Side-chain swaps in a minibinder against a Bacillaceae stress protein

The target is a stress protein from Bacillaceae.

Target sequence: MNFCSNKYKNYPWQHIVFFKFNEKSTNEYEQCLLDVLLSFKKTIPGIIELTAAFNDTDELDRIQGFRLGLQIIFENKQSLIEYAMNPNHLYFQKQLGPVFENAIVVDYPLKYEKKK

Starting minibinder: MMTDKDMVAKLIVKVFKNYKDIMSEEELKEKVLSKLDQMYKQFGLKPKDIAKYLTDEVIEEIAKEIIKRGGDDEKRYKKLTKEIKKELEKR

This is the structural model for those sequences.
Amino acid sequence: MNFCSNKYKNYPWQHIVFFKFNEKSTNEYEQCLLDVLLSFKKTIPGIIELTAAFNDTDELDRIQGFRLGLQIIFENKQSLIEYAMNPNHLYFQKQLGPVFENAIVVDYPLKYEKKK
Amino acid sequence: MMTDKDMVAKLIVKVFKNYKDIMSEEELKEKVLSKLDQMYKQFGLKPKDIAKYLTDEVIEEIAKEIIKRGGDDEKRYKKLTKEIKKELEKR
């Protein structure tokens, strides 16, 4: 019986990004960026789940200027690494550049939890 | 402001940095060429235009970025990038 299999080394990985845009941005340009992010599910391998949307919180004092959120669950760490160098992702970064002010990035493994 | 040149250089650096310890030189070149071919087919970035971006200055910058953390062979990565450039010029 193999309780502690090597499966723990291949955890899915959460990738979360919040974007803040500069004054050159427009609502229309940000919608185009969102549409590109949403296309990643079909164009980039290794994505289990992808969500992206504009910030719709009522907690306006906690937005801190971050208007767009992206959340991706990758099959494993390797898929996240390949995403970082995927041409579709790199082209998105090029499109983002003119309107980019800042981003918050969070990456962590979704570790298996034993049920008791 | 990320230009097409910067995008290509960034792609090459990322492939080399992540795979230099687990891929052969030939595998590294093929990995880069495959991703650049995807850029051409999906975004129209032609191989001959990519080759023009790989000036001696850019090739040197790529090699330096790969070995920033105490790399040992800048010449190796310059050679690999020049070979990629030559293959792009054929396409």

All structures and binding outcomes described here are computed predictions rather than measurements.

The first mutant combines Y19F and K31L in the binder. In the starting design, the initial baseline, Tyr19 hydrogen-bonds to the target's Gln78 and Glu82 and lies against Glu82 and Met85, while Lys31 forms a salt bridge with Glu82. The mutant scores below the baseline, with no reliable bound structure. Both swaps strip polar partners from Glu82, a plausible cause.

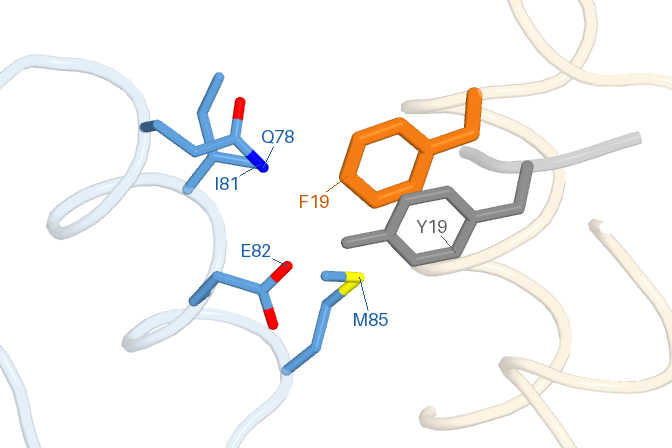
Y19F near target Gln78, Glu82 and Met85, with the old side chain gray, the new one orange and target residues blue. In every panel, a dashed line is a polar contact in that particular model; only those that persist from model to model count as bonds in the text.

M7L, K14N and V15I alter the binder's first helix, where Met7 rests on the target's Leu90 and Tyr91, Lys14 meets Ala84 and Met85, and Val15 grazes Met85. The result is a predicted loss. The binder cannot be placed confidently, and no single swap can be blamed.

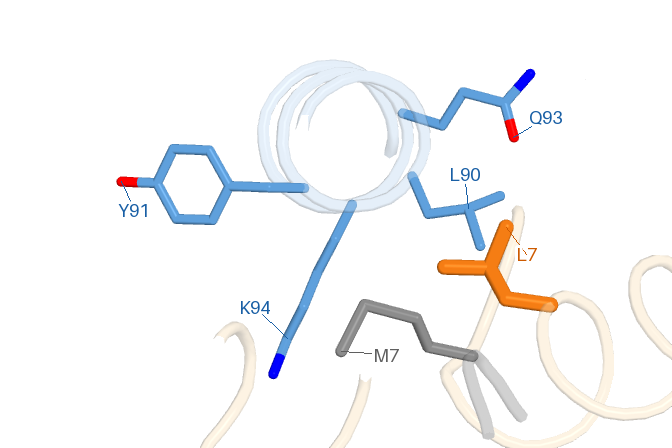
M7L beside target Leu90 and Tyr91.

On the second helix, Q42T and F43L replace a hydrogen-bond partner of the target's Asn88 and a ring covering Pro87, Asn88 and Tyr91. This pair scores below the baseline. Its binding mode is uncertain, but the smaller side chains may fail to reach across this patch.

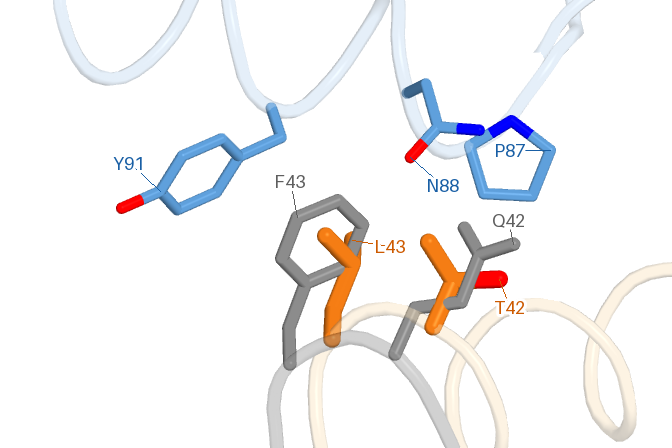
F43L and Q42T near target Pro87, Asn88 and Tyr91.

F43Y adds a hydroxyl to that same ring over the target's Pro87, Asn88 and Tyr91. It brings a predicted gain and becomes the baseline. Tyr43 gives up Pro87 but stays against Asn88 and Tyr91, and now hydrogen-bonds to Asn88. Satisfying the amide while keeping aromatic packing probably explains the improvement.

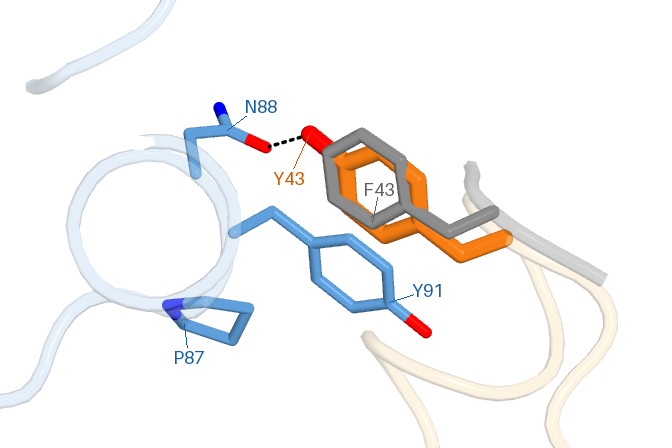
F43Y with target Pro87, Asn88 and Tyr91.

K14G, M39F and Q42N come next. Binder Lys14 contacts the target's Ala84 and Met85, Met39 covers Pro87 and Leu90, and Gln42 hydrogen-bonds to Asn88. The mutant scores above the baseline, and all three swaps are kept. Phe39 and Asn42 preserve their predecessors' contacts, whereas Gly14 only brushes Met85, which settles against binder Val15 and leaves binder Lys35. A rigid ring may suit the nonpolar Pro87, though the credit cannot be divided.

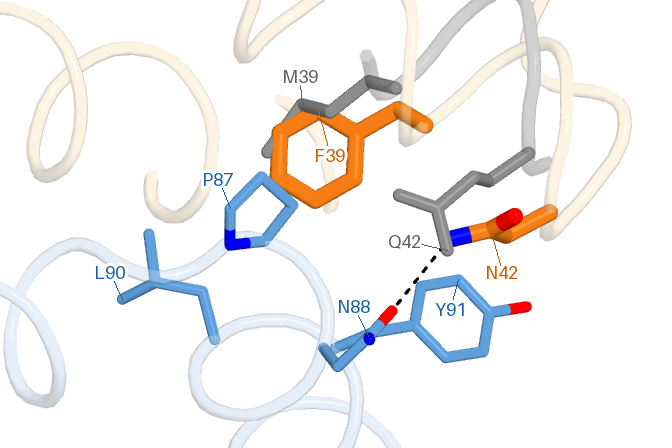
M39F and Q42N near target Pro87, Asn88 and Leu90.

N18T changes a first-helix residue lying on the target's Ile81 and Met85, and T55S a loop residue with no lasting target contact. Together they give a predicted gain and are carried forward. Thr18 retains only Met85, and Ser55 remains off the interface. Threonine's methyl group may suit methionine, but the contacts offer no clear explanation.

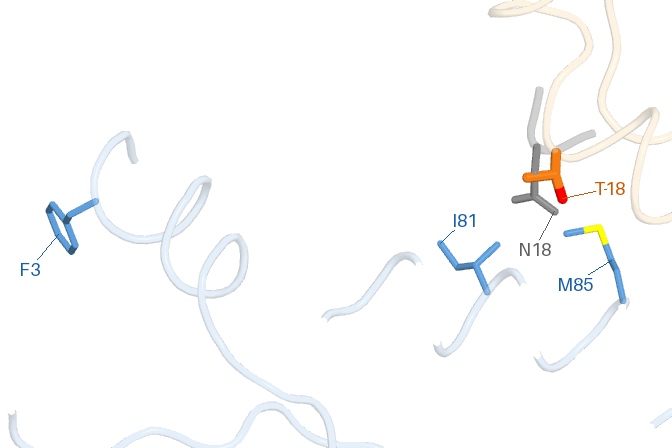
N18T beside target Ile81 and Met85.

K35M, F39L and N42R all fall on the second helix. In the current baseline, Lys35 pairs with the target's Glu82 and touches Met85 and Pro87, Phe39 covers Pro87 and Leu90, and Asn42 hydrogen-bonds to Asn88. A predicted loss follows. Arg42 keeps the hydrogen bond and leans on Asn88, but Leu39 misses Leu90, and Met35 retains only the packing. Binder Lys31 also loses its salt bridge, and Val15 and Tyr19 leave Met85. Depriving Glu82 of its positive partners probably contributes.

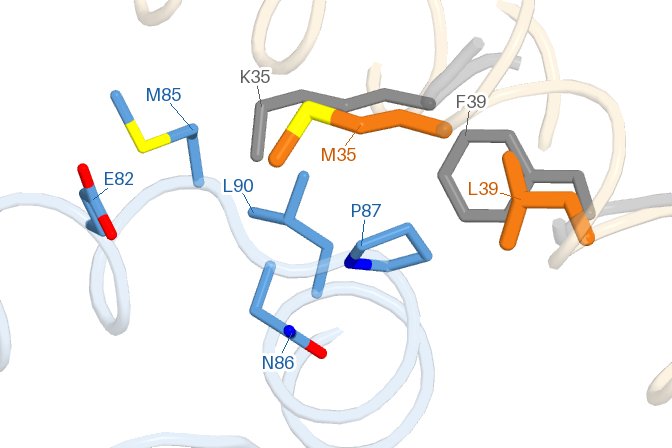
K35M and F39L near target Glu82, Met85, Pro87 and Leu90.

Q38K puts a charge on the second helix, where glutamine rests against the target's Pro87. The mutant scores far below the baseline and yields no trustworthy complex. Proline cannot compensate a nearby charge, which may favor the neutral side chain, although this contact hardly explains so large an effect.

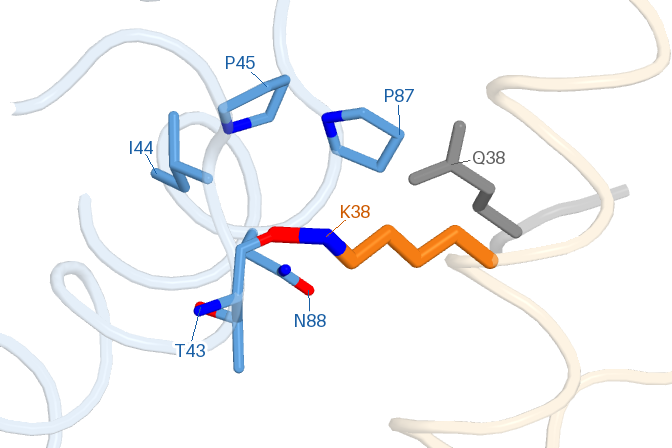
Q38K with target Pro87 and Asn88.

F39H exchanges the binder ring lying on the target's Pro87 and Leu90 for a smaller, polar one. The predicted loss is large, and the docking is no longer dependable. Since methionine and phenylalanine both serve here, the site probably needs hydrophobic bulk more than a ring as such.

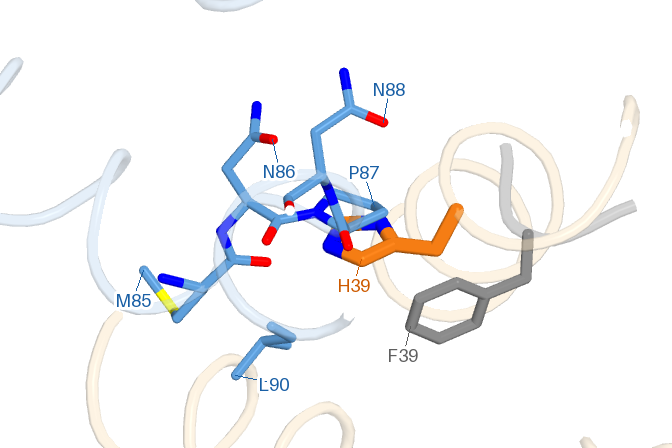
F39H near target Pro87 and Leu90, with the mutant overlaid on the earlier design's pose.

M2S shortens a residue near the binder's N-terminus that now spans the target's Leu90, Gln93 and Lys94. It scores below the baseline. Ser2 holds no persistent contact, and binder Lys10 loses its hydrogen bond to Gln93. Methionine's long, flexible chain seems to help secure this end of the interface.

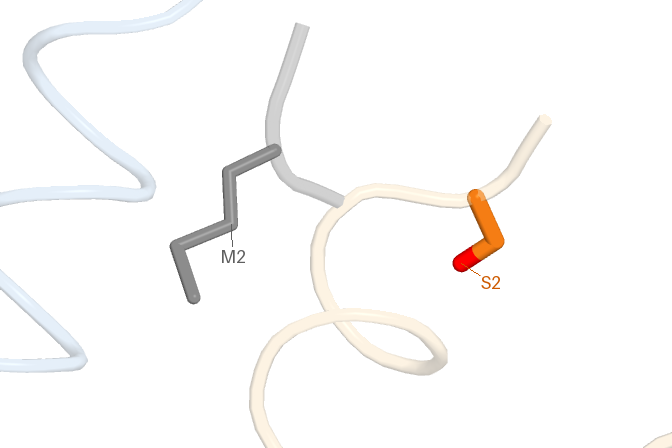
M2S, with the old binder overlaid on the new pose and no target residue close enough to draw.

M2I and F39Y together alter the binder's contacts with the target's Leu90, Gln93 and Lys94 and with Pro87 and Leu90, respectively. The outcome is a large predicted loss, without a credible bound arrangement. Isoleucine may lack methionine's reach, or tyrosine may bring a hydroxyl onto a nonpolar surface; the two effects are not separated.

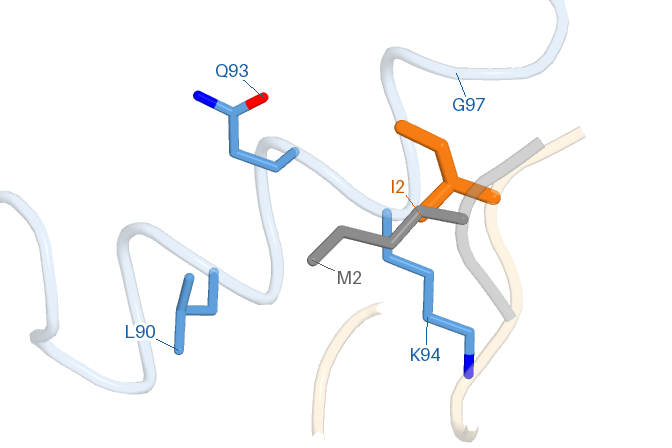
M2I near target Leu90, Gln93 and Lys94.

D4Q neutralizes a first-helix aspartate that lies against the target's Lys94 and forms a salt bridge with it. This mutant scores far below the baseline. No position on the target is predicted with confidence. Glutamine can hydrogen-bond but cannot balance lysine's charge, so the ion pair appears important.

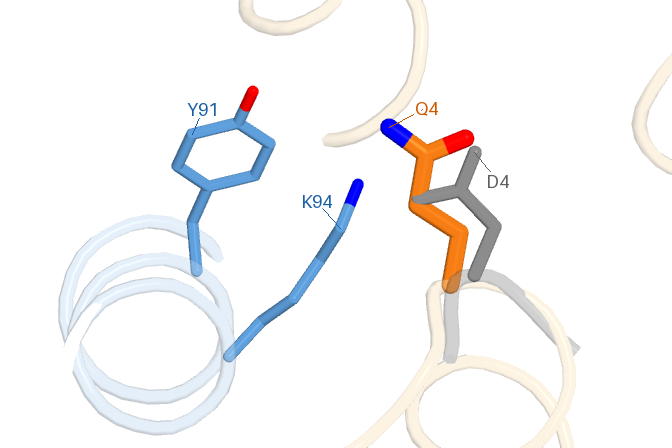
D4Q with target Tyr91 and Lys94, the mutant overlaid on the earlier design's pose.

K10A, K35R and F39L involve both contacting helices. Binder Lys10 touches the target's Leu90 and hydrogen-bonds to Gln93, Lys35 pairs with Glu82 while meeting Met85 and Pro87, and Phe39 covers Pro87 and Leu90. The combination gives a large predicted loss and an unresolved binding mode. Arginine preserves the charge, so thinner coverage of Leu90 by alanine and leucine is a reasonable suspect, though unproven.

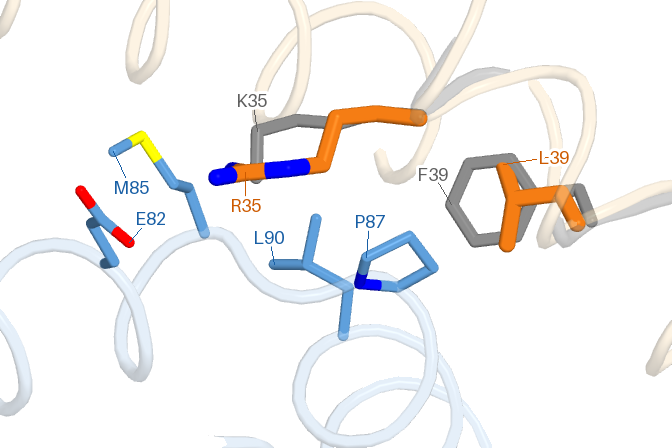
K35R and F39L near target Glu82, Met85, Pro87 and Leu90.

L45I lies in the loop after the binder's second helix and R69Y in its fourth helix, and neither original residue steadily touches the target. The mutant scores above the baseline and replaces it. Ile45 reaches the target's Tyr91, Tyr69 stays out of contact, and binder Val15 slips off Met85. The added nonpolar packing may be responsible, but an indirect effect of Tyr69 cannot be excluded.

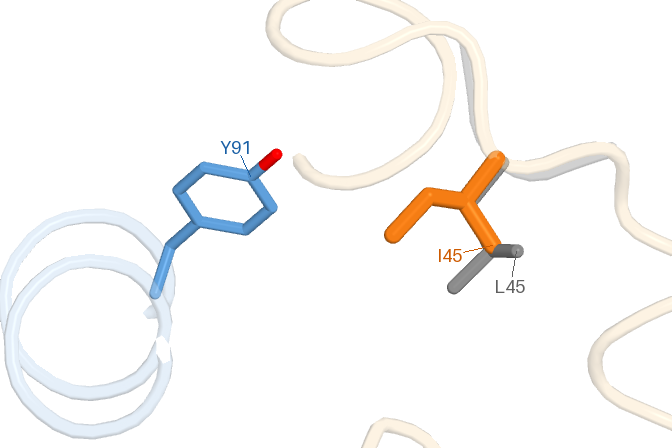
L45I beside target Tyr91.

M1Q, L11N and Y77F replace binder Met1, which rests on the target's Pro98, Leu11, which meets Leu90, and Tyr77, which has no regular target contact. A large predicted loss results, and the complex cannot be modelled with confidence. Two of the swaps put amides against hydrophobic partners, and either could be costly.

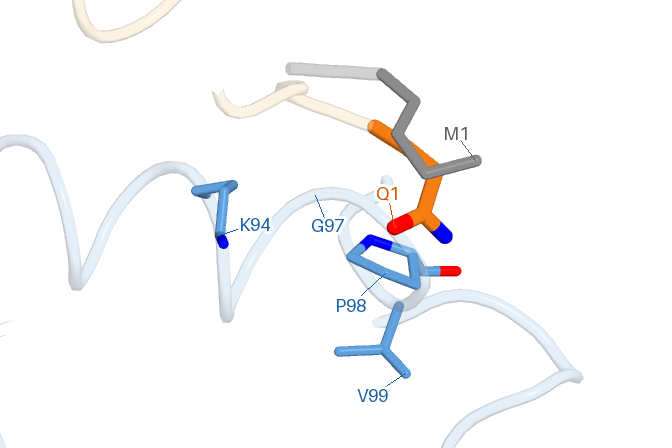
M1Q near target Pro98, with the mutant overlaid on the earlier design's pose.

M2I, K31L and Y43S span the interface. Binder Met2 touches the target's Gln93 and Lys94, Lys31 pairs with Glu82, and Tyr43 hydrogen-bonds to Asn88 while covering it and Tyr91. The mutant scores far below the baseline, with no convincing placement. Leucine cannot form the salt bridge and serine lacks tyrosine's ring and length, so several weakened contacts may add up.

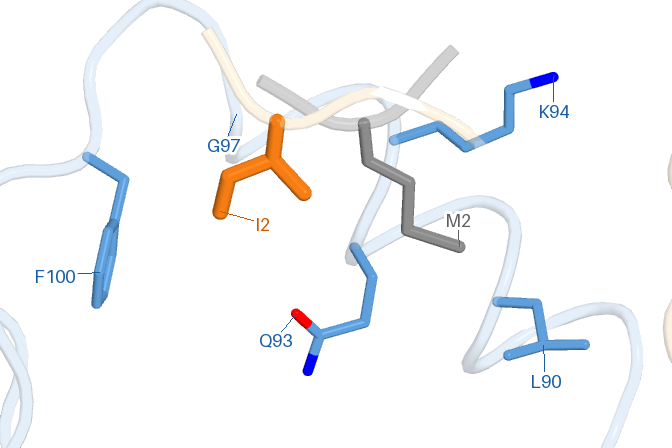
M2I with target Gln93 and Lys94.

K31F, K35Q and Y43F change both binder lysines paired with the target's Glu82, of which Lys35 also touches Met85 and Pro87, and the tyrosine bonded to Asn88. The predicted loss is large. Phe31 makes no stable contact, Gln35 keeps only Pro87, and Phe43 lies on Asn88 and Tyr91 without the hydrogen bond. Binder Leu11 gains Pro87, but Tyr19 loses its bond to Gln78 and Ile45 leaves Tyr91. The remaining packing seems unable to replace the polar interactions.

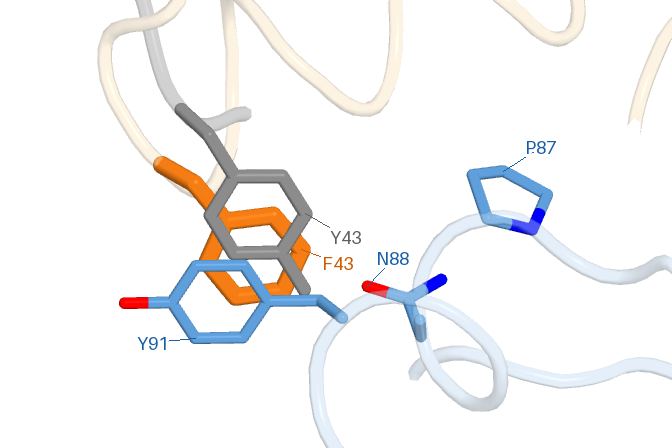
Y43F near target Pro87, Asn88 and Tyr91.

L11N, on its own, changes the first-helix leucine that meets the target's Leu90. It scores far below the baseline and leaves the binding geometry in doubt. An amide probably pays to shed water here without finding a partner. This swap alone could account for the earlier loss with M1Q and Y77F.

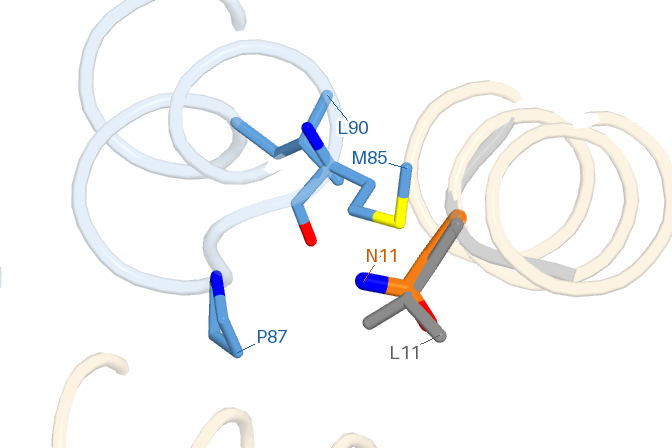
L11N near target Met85, Pro87 and Leu90, with the mutant overlaid on the earlier design's pose.

The best design overall carries K14G, N18T, M39F, Q42N, F43Y, L45I, T55S and R69Y. It scores far above the starting design, and its interface is predicted with confidence.

Final minibinder: MMTDKDMVAKLIVGVFKTYKDIMSEEELKEKVLSKLDQFYKNYGIKPKDIAKYLSDEVIEEIAKEIIKYGGDDEKRYKKLTKEIKKELEKR

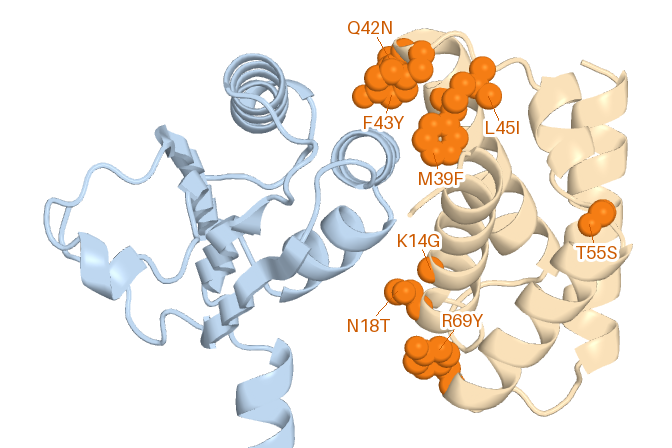
The final complex, with the target pale blue, the binder pale orange and side chains that differ from the start as orange spheres.

The predictions favor a binder that covers the target's Met85, Pro87, Leu90 and Tyr91 with largely nonpolar surfaces and matches the charges at either end. In the middle, this means leucine at binder position 11, a bulky hydrophobe such as phenylalanine at 39 and neutral glutamine at 38, supported by Met7, Thr18 and Ile45. The target's Asn88 is best served by tyrosine at binder position 43, with Asn42 also hydrogen-bonding. At one end, the target's Lys94 favors an acidic residue at binder position 4 and a long methionine at 2. At the other, Glu82 appears to favor binder Lys31, Lys35 and the hydroxyl of Tyr19, although these were changed only in combination. The predictions disfavor polar side chains at binder positions 11 and 39, a positive charge at 38, small residues at 2 and probably 43, and swaps that remove the salt bridges.